# Redesigning a nanobody against a U32 family peptidase C-terminal domain-containing protein

The target was the U32 family peptidase C-terminal domain-containing protein from Marinimicrobium alkaliphilum.

Target sequence: QQWVAEPVAEQGGWTEVDAKNGFAVGDRLTLLTPAGNHTFTPTALRDKTGQPIERAPGSGHRVQLQLPEGCEPSMALVVREL

Starting nanobody, numbered sequentially along the chain: QVQLVESGGGLVQAGGSLRLSCAASGYTDAILITGWYRQAPGKERELVAGIKLGYGITYYADSVKGRFTISRDNAKNTVYLQMNSLKPEDTAVYYCAARALLGEIRAYWGQGTQVTVSS

Here is the predicted structure of the unmutated complex.
């Protein structure tokens, strides 16, 4: 596993994350939560302005993604499966 | 390695207050999230409150919102749980847990501290 993102805010069905390492649409990601882990594959990403993108750049960028239904992101971390 | 030591538990009457402490040592800069869990006899362990150390974002279980407050003192590598308006239902062993990045994300647990709330 590689730590790729940390959720920081939610708006309109999108979760804003602070990217730690690069990741892309189609990557196998896991949301690590206190209630359990949820593996998912993002089908869309947006930059901080809401424009569609295919890849999140590495450290220092804010991007938006959608998390699995029913997940509470406030105490979560996002990792990419290697 | 990360070590966590809980303190501050004890016996208190309903309506009273306690402050729990979770002191961290070792590779404390690697800690990303610290949380308080509790387990009453015959029940599953549940997350009570948590804090993301980088952003200060907090989480509370519905059963404790408005009564418990999680906070931190980075200079002391310590996370606190202020428990007010305690109820007999809050009786449990309280555990501190941390998730830290040490090559990968790992969980570390303290030994637990007993909180008993008498009616």
């Amino acid at each position: 596993q590689q730590w790729v993102a940390e959720p920081v805010a939610e708006q309109g069905g999108w979760t804003e994350v602070d990217a730690k390492n690069g990741f892309a649409v189609g990557d196998r990601l896991t949301l690590l939560t206190p209630a359990g882990n949820h593996t998912f594959t993002p089908t869309a990403l947006r930059d901080k302005t809401g424009q569609p993108i295919e890849r999140a750049p590495g450290s220092g960028h804010r991007v938006q993604l959608q998390l699995p239904e029913g997940c509470e992101p406030s105490m979560a971390l996002v990792v990419r499966e290697l | 390695q990360v070590q966590l030591v809980e303190s501050g538990g004890g016996l208190v009457q309903a309506g009273g207050s306690l402050r729990l402490s979770c002191a961290a040592s070792g590779y404390t800069d690697a800690i990303l999230i610290t949380g308080w869990y509790r387990q009453a006899p015959g029940k599953e362990r549940e997350l009570v409150a948590g804090i993301k150390l980088g952003y200060g974002i907090t989480y509370y279980a519905d059963s404790v919102k408005g009564r418990f407050t999680i906070s931190r003192d980075n200079a002391k590598n310590t996370v606190y749980l202020q428990m007010n308006s305690l109820k007999p239902e809050d009786t449990a062993v309280y555990y501190c847990a941390a998730r830290a990045l040490l090559g990968e994300i790992r969980a570390y647990w303290g030994q637990g501290t007993q909180v008993t709330v008498s009616s």

All structures and effects on binding were computed from models of the complex, not measured.

## Design 1: K52Y

Tyrosine replaced K52 in the binder's CDR2, which lay against target E6 and M75 and hydrogen-bonded to the target backbone at P7, S74 and A76. The design was predicted to bind worse than its parent sequence and was dropped. No reliable pose emerged, but a rigid ring probably could not reproduce the hydrogen bonds of a flexible, charged side chain.

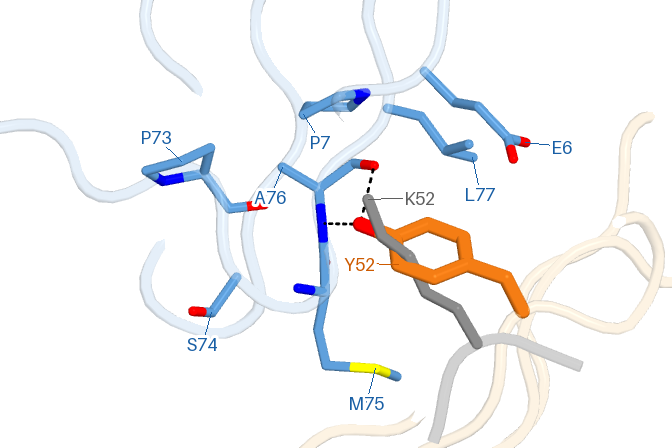
K52Y is shown with the old side chain in gray, the new one in orange and target residues, including E6, P7 and A76, in blue. Only one of the repeated predictions is pictured each time, with dashes for its possible hydrogen bonds; some don't hold up in repeat predictions, and the text doesn't count them.

## Design 2: K52W

The same lysine, with its hydrogen bonds to the target backbone, became tryptophan. Predicted binding was far worse, so the lysine stayed. The complex could not be modelled confidently, though a bulky indole seemed ill suited to a site lined with backbone oxygens.

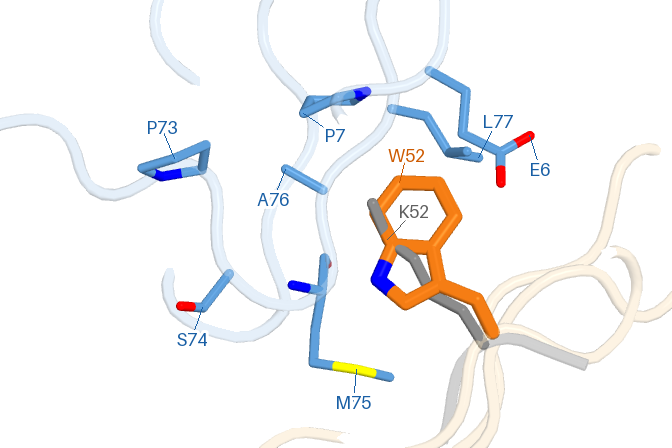
K52W is shown with target E6, P7, S74 and A76.

## Design 3: I51V

Binder I51, in CDR2, only grazed target M75 and was shortened to valine. This design was predicted to bind better and became the parent sequence. V51 had equally little contact with M75, so the contacts did not explain the gain.

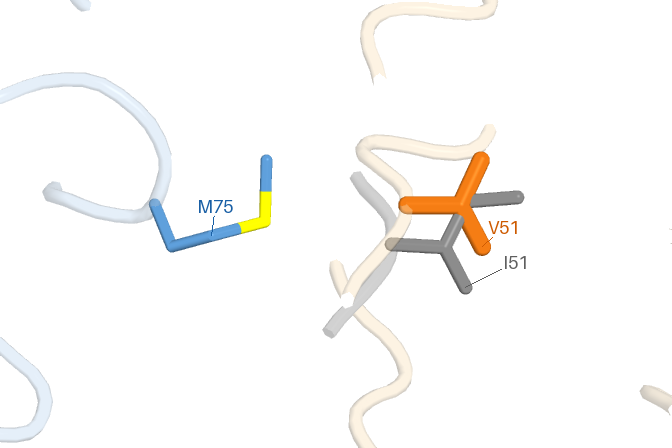
I51V is shown with target M75.

## Design 4: G50T/L101Y

Threonine replaced G50 in CDR2, which scarcely reached target M75, and tyrosine replaced L101 in CDR3, which rested on target W3. The pair was predicted to bind far worse and was discarded. Either larger side chain might have crowded its surroundings, but there was no dependable pose, and neither change was tested alone.

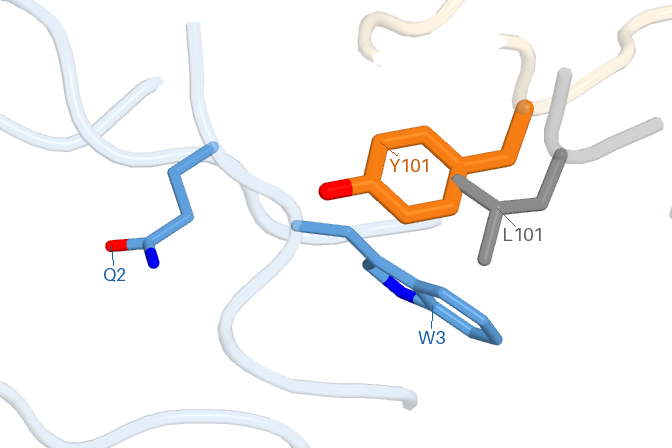
L101Y appears with target Q2 and W3.

## Design 5: L101G

Binder L101, lying against target W3, was changed to glycine. The result was much worse predicted binding, and the leucine was retained. The pose was uncertain. Glycine frees the backbone as well as removing a side chain, so it may have loosened the shape of CDR3.

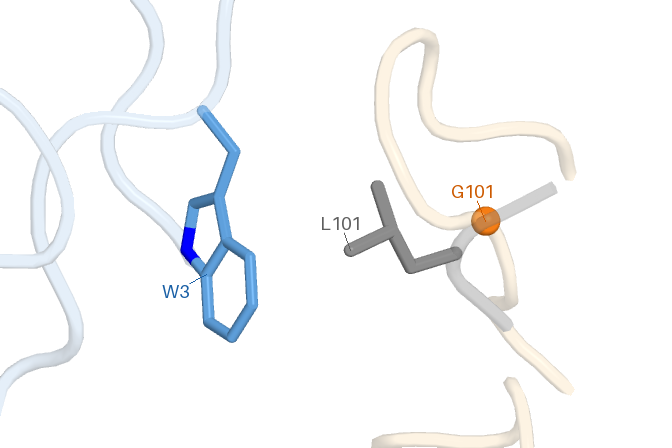
L101G appears with target W3.

## Design 6: R99M

Methionine replaced R99 in CDR3, which in the parent sequence hydrogen-bonded to the target backbone at L32 and M75. The design was predicted to bind far better, and R99M was carried forward with I51V.

M99 settled against target L32, T33 and P34. Elsewhere, binder I33 gained contact with target A76, and framework Y37 with target A35 and M75. Binder L47 left target P34, while binder K52 lost its contact with target M75 and its hydrogen bond to S74. This largely nonpolar patch probably suited methionine better than arginine, whose charge is costly to remove from water.

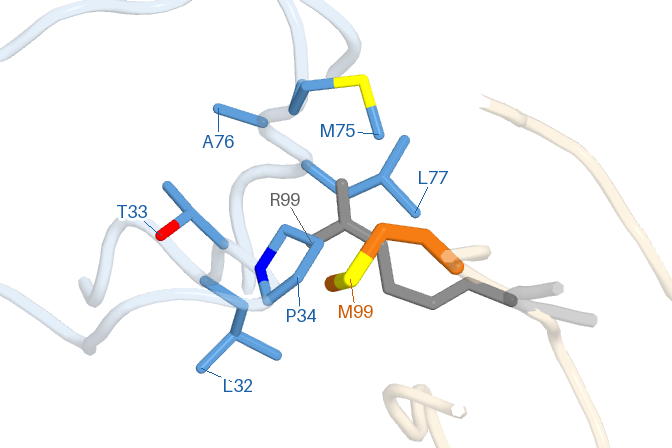
R99M is shown with target L32, T33, P34 and M75.

## Design 7: G35E/I57W

G35 in CDR1, at the fringe of target M75, became glutamate, while I57 in CDR2, against target V8, became tryptophan. Together they were predicted to bind far worse, and neither was kept. No trustworthy pose was found. A buried charge at 35 or excess bulk at 57 could have been responsible.

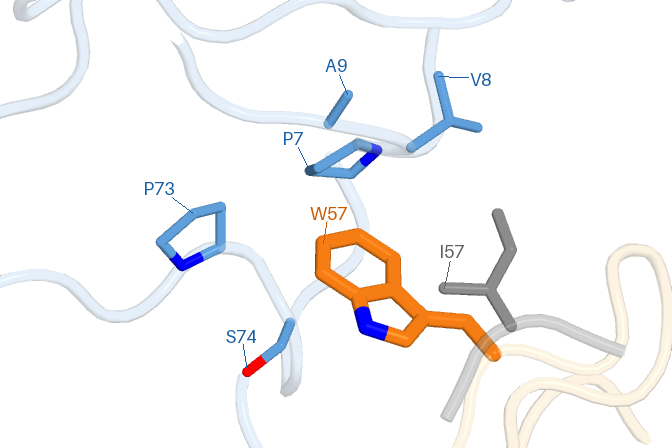
I57W is shown with target P7, V8 and A9.

## Design 8: Y59H/E104R

Histidine replaced Y59 in CDR2, which touched target E72 and S74, and arginine replaced E104 in CDR3, which just brushed target Q1. Predicted binding was about the same, so the parent sequence stood.

H59 kept S74 but lost E72, while R104 lay against Q1 and formed a salt bridge with target E81. The two changes might have cancelled, or each might have mattered little.

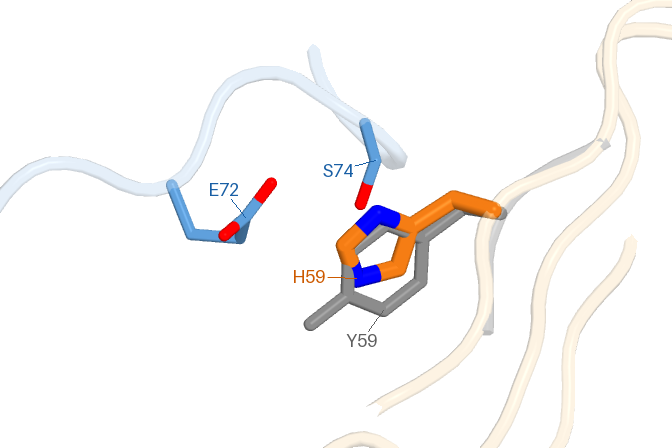
Y59H is shown with target E72 and S74.

## Design 9: A97W/I105L

In CDR3, tryptophan replaced A97, which contacted target P34, and leucine replaced I105, which covered target W3, L32 and L77. This design was predicted to bind far worse and was set aside.

Both new residues kept the same partners, but the surroundings shifted. Binder Y37 traded target A35 and M75 for a hydrogen bond to the P34 backbone, and binder M99 lost target L32. Binder K52 regained its contact with target M75 and its bond to S74. Disturbed nonpolar packing was a plausible cause, though it could not be assigned to either change.

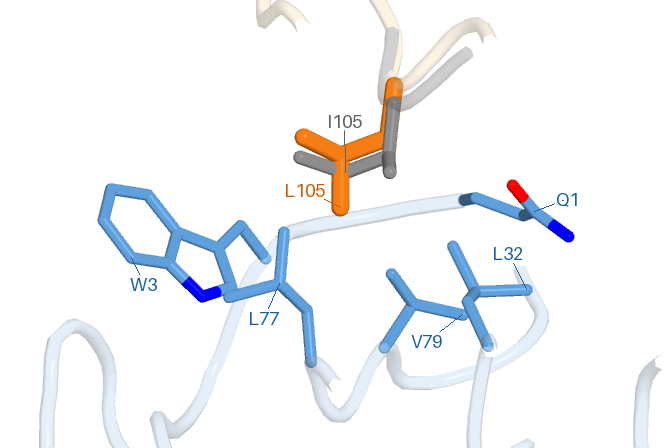
I105L appears with target W3, L32 and L77.

## Design 10: Y55I/A107L

Y55 in CDR2 lay across target E6, V8 and D18 and hydrogen-bonded to D18 and K20. It became isoleucine, while A107 in CDR3, touching target P34, became leucine. Modelled binding was far worse, and both changes were rejected.

I55 retained only V8, and L107 stayed on P34. Binder W109 lost its hydrogen bond to the P34 backbone, and binder Y37 and K52 lost contact with target A35 and S74, respectively. Removing the tyrosine's ring and hydroxyl probably hurt, although crowding near P34 could also have contributed.

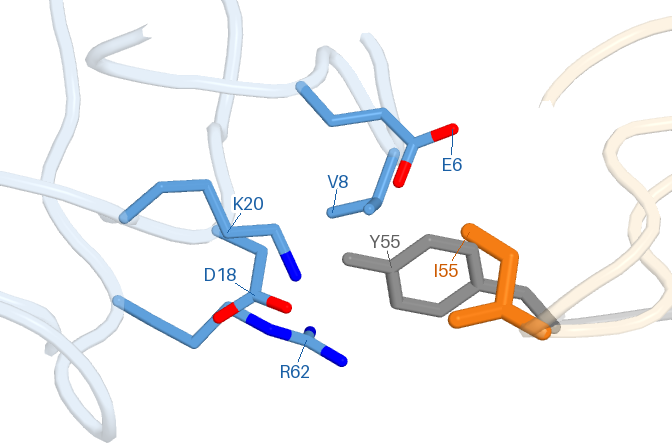
Y55I is shown with target E6, V8, D18 and K20.

## Design 11: Y59H

Binder Y59, against target E72 and S74, now became histidine alone. The design was predicted to bind about as well as the parent sequence and was not adopted. H59 again touched only S74, suggesting that the E72 contact was dispensable and that the salt bridge in design 8 had added little.

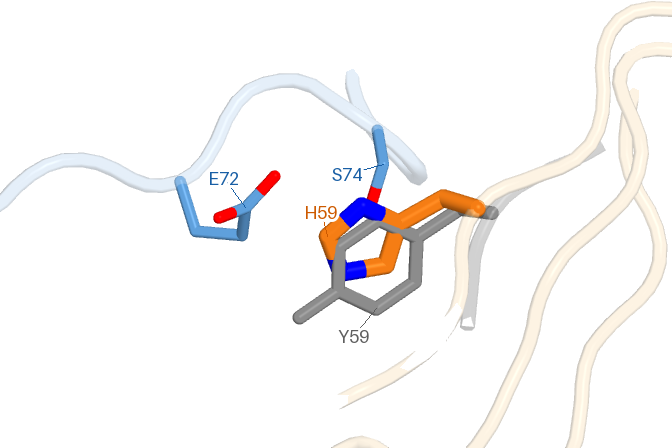
The single change Y59H appears with target E72 and S74.

## Design 12: I33Y/I57V

Tyrosine replaced I33 in CDR1, which sat on target M75, A76 and L77, and valine replaced binder I57, next to target V8. The pair was predicted to bind far worse, leaving the parent sequence in place.

Y33 kept those partners and added hydrogen bonds to target E6 and the A76 backbone. Binder Y55 also bonded to E6, but binder K52 lost its contact and salt bridge with that glutamate. V57 had no consistent partner, and binder Y37 left target M75. Y33 may have competed with the lysine, though the lost V8 contact was another possible cause.

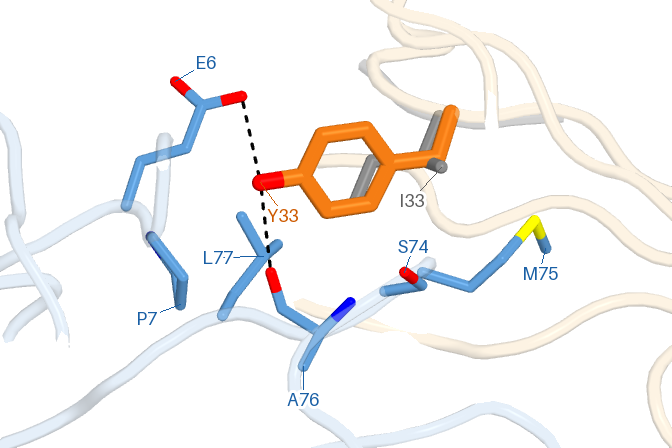
I33Y is shown with target E6, M75, A76 and L77.

## Design 13: K52W

Tryptophan replaced binder K52, this time in the I51V/R99M parent sequence. Here the lysine touched target E6 and S74, formed a salt bridge with E6 and hydrogen-bonded to the backbone of P7 and A76. Predicted binding was again far worse, and the change was dropped.

W52 lay against target E6 and L77, and binder L47 gained target S74. These contacts apparently could not make up for the missing salt bridge and backbone bonds.

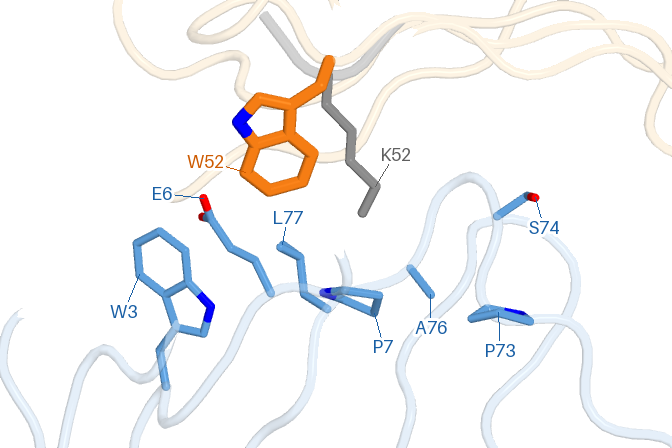
K52W appears with target E6, P7, A76 and L77.

## Design 14: T34V/K52R

Valine replaced T34 in CDR1, which hardly met target M75. Arginine replaced binder K52, the partner of target E6 and the nearby backbone. This design was predicted to bind better and became the parent sequence.

R52 kept the E6 salt bridge, lay against target P7 and hydrogen-bonded to the backbone of P7, P73, S74 and A76. V34 remained peripheral, and binder I33 lost target A76. Arginine's broad guanidinium group can reach several carbonyl oxygens at once, a likely reason for the gain, although a contribution from T34V could not be excluded.

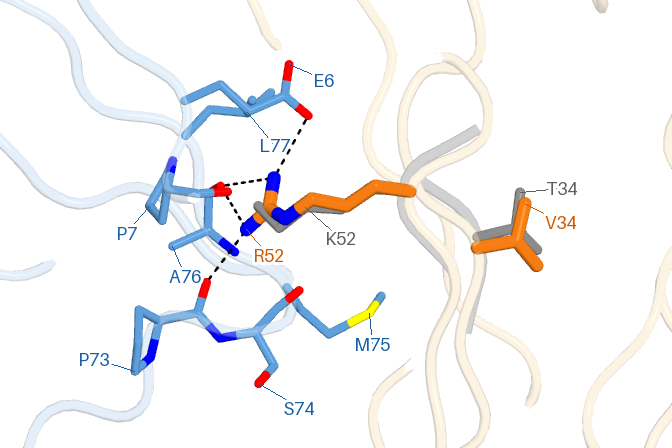
T34V/K52R is shown with target E6, P7, P73, S74, M75 and A76.

## Design 15: I33Y/M99L

Binder I33, on target M75 and L77, became tyrosine, and binder M99, on target L32, T33, P34 and L77, became leucine. The combination was predicted to bind far worse and was not kept.

Y33 touched only M75, and L99 exchanged target L32 for A76. The binder's own L32 lost target L77, its Y55 lost the bond to target K20, and its I57 left target V8. Such scattered losses suggested a poorer overall fit, which either change could have caused.

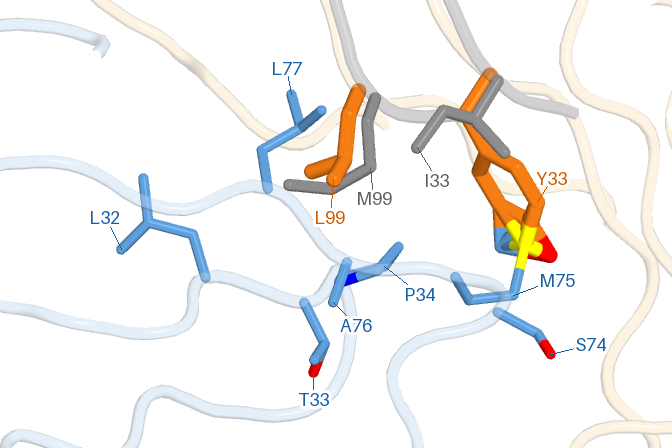
I33Y/M99L is shown with target L32, P34, M75 and L77.

## Design 16: L101T

Threonine replaced binder L101, which rested on target W3. Predicted binding was essentially unchanged, and the parent sequence was retained. T101 made no lasting contact with the target, while binder I33 regained target A76. The leucine's contact thus seemed expendable, supporting loop flexibility as the explanation for L101G.

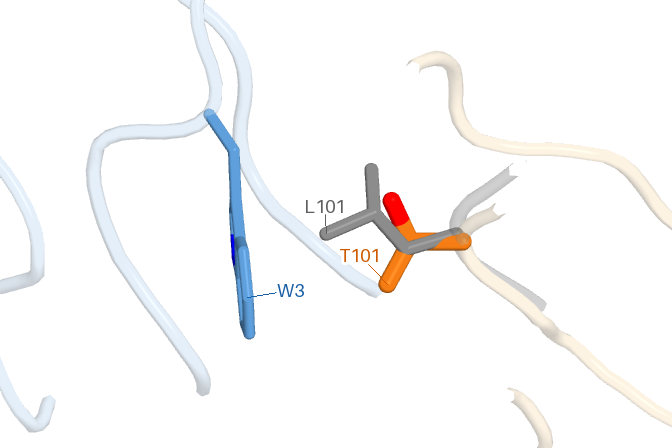
L101T appears with target W3.

## The final design and what the target favors

The best design was design 14, which carried T34V/I51V/K52R/R99M. It was predicted to bind far better than the starting nanobody, with a confidently modelled interface.

Final sequence: QVQLVESGGGLVQAGGSLRLSCAASGYTDAILIVGWYRQAPGKERELVAGVRLGYGITYYADSVKGRFTISRDNAKNTVYLQMNSLKPEDTAVYYCAAMALLGEIRAYWGQGTQVTVSS

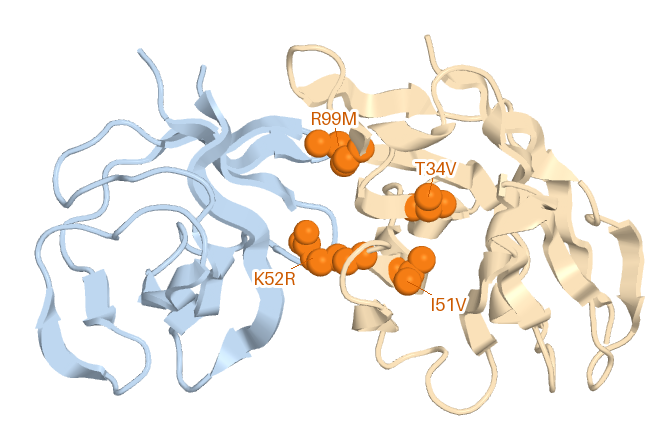
The final complex is shown with the target in pale blue, the binder in pale orange and the changed side chains as orange spheres.

The predictions favored nonpolar side chains over target W3, L32, P34, M75 and L77. Methionine at binder position 99 gave the clearest gain, working beside binder L32, I33 and I105, while binder Y37, A97, A107 and W109 surrounded target P34. In the polar region, they favored a positive hydrogen-bond donor at binder 52, arginine in the best design, to engage target E6 and the neighboring backbone. Binder Y55 supplied the bonds to target D18 and K20, and binder I57 covered target V8. Valine was preferred at binder 51 for no evident reason, while histidine at 59 and threonine at 101 were tolerated.

In the binder, the predictions argued against aromatic residues at 52 and glycine at 101. Designs that enlarged I33, G35, G50, A97 or A107, or replaced Y55 or I57, were also predicted to bind far worse, but those changes came only in pairs and are less certain warnings.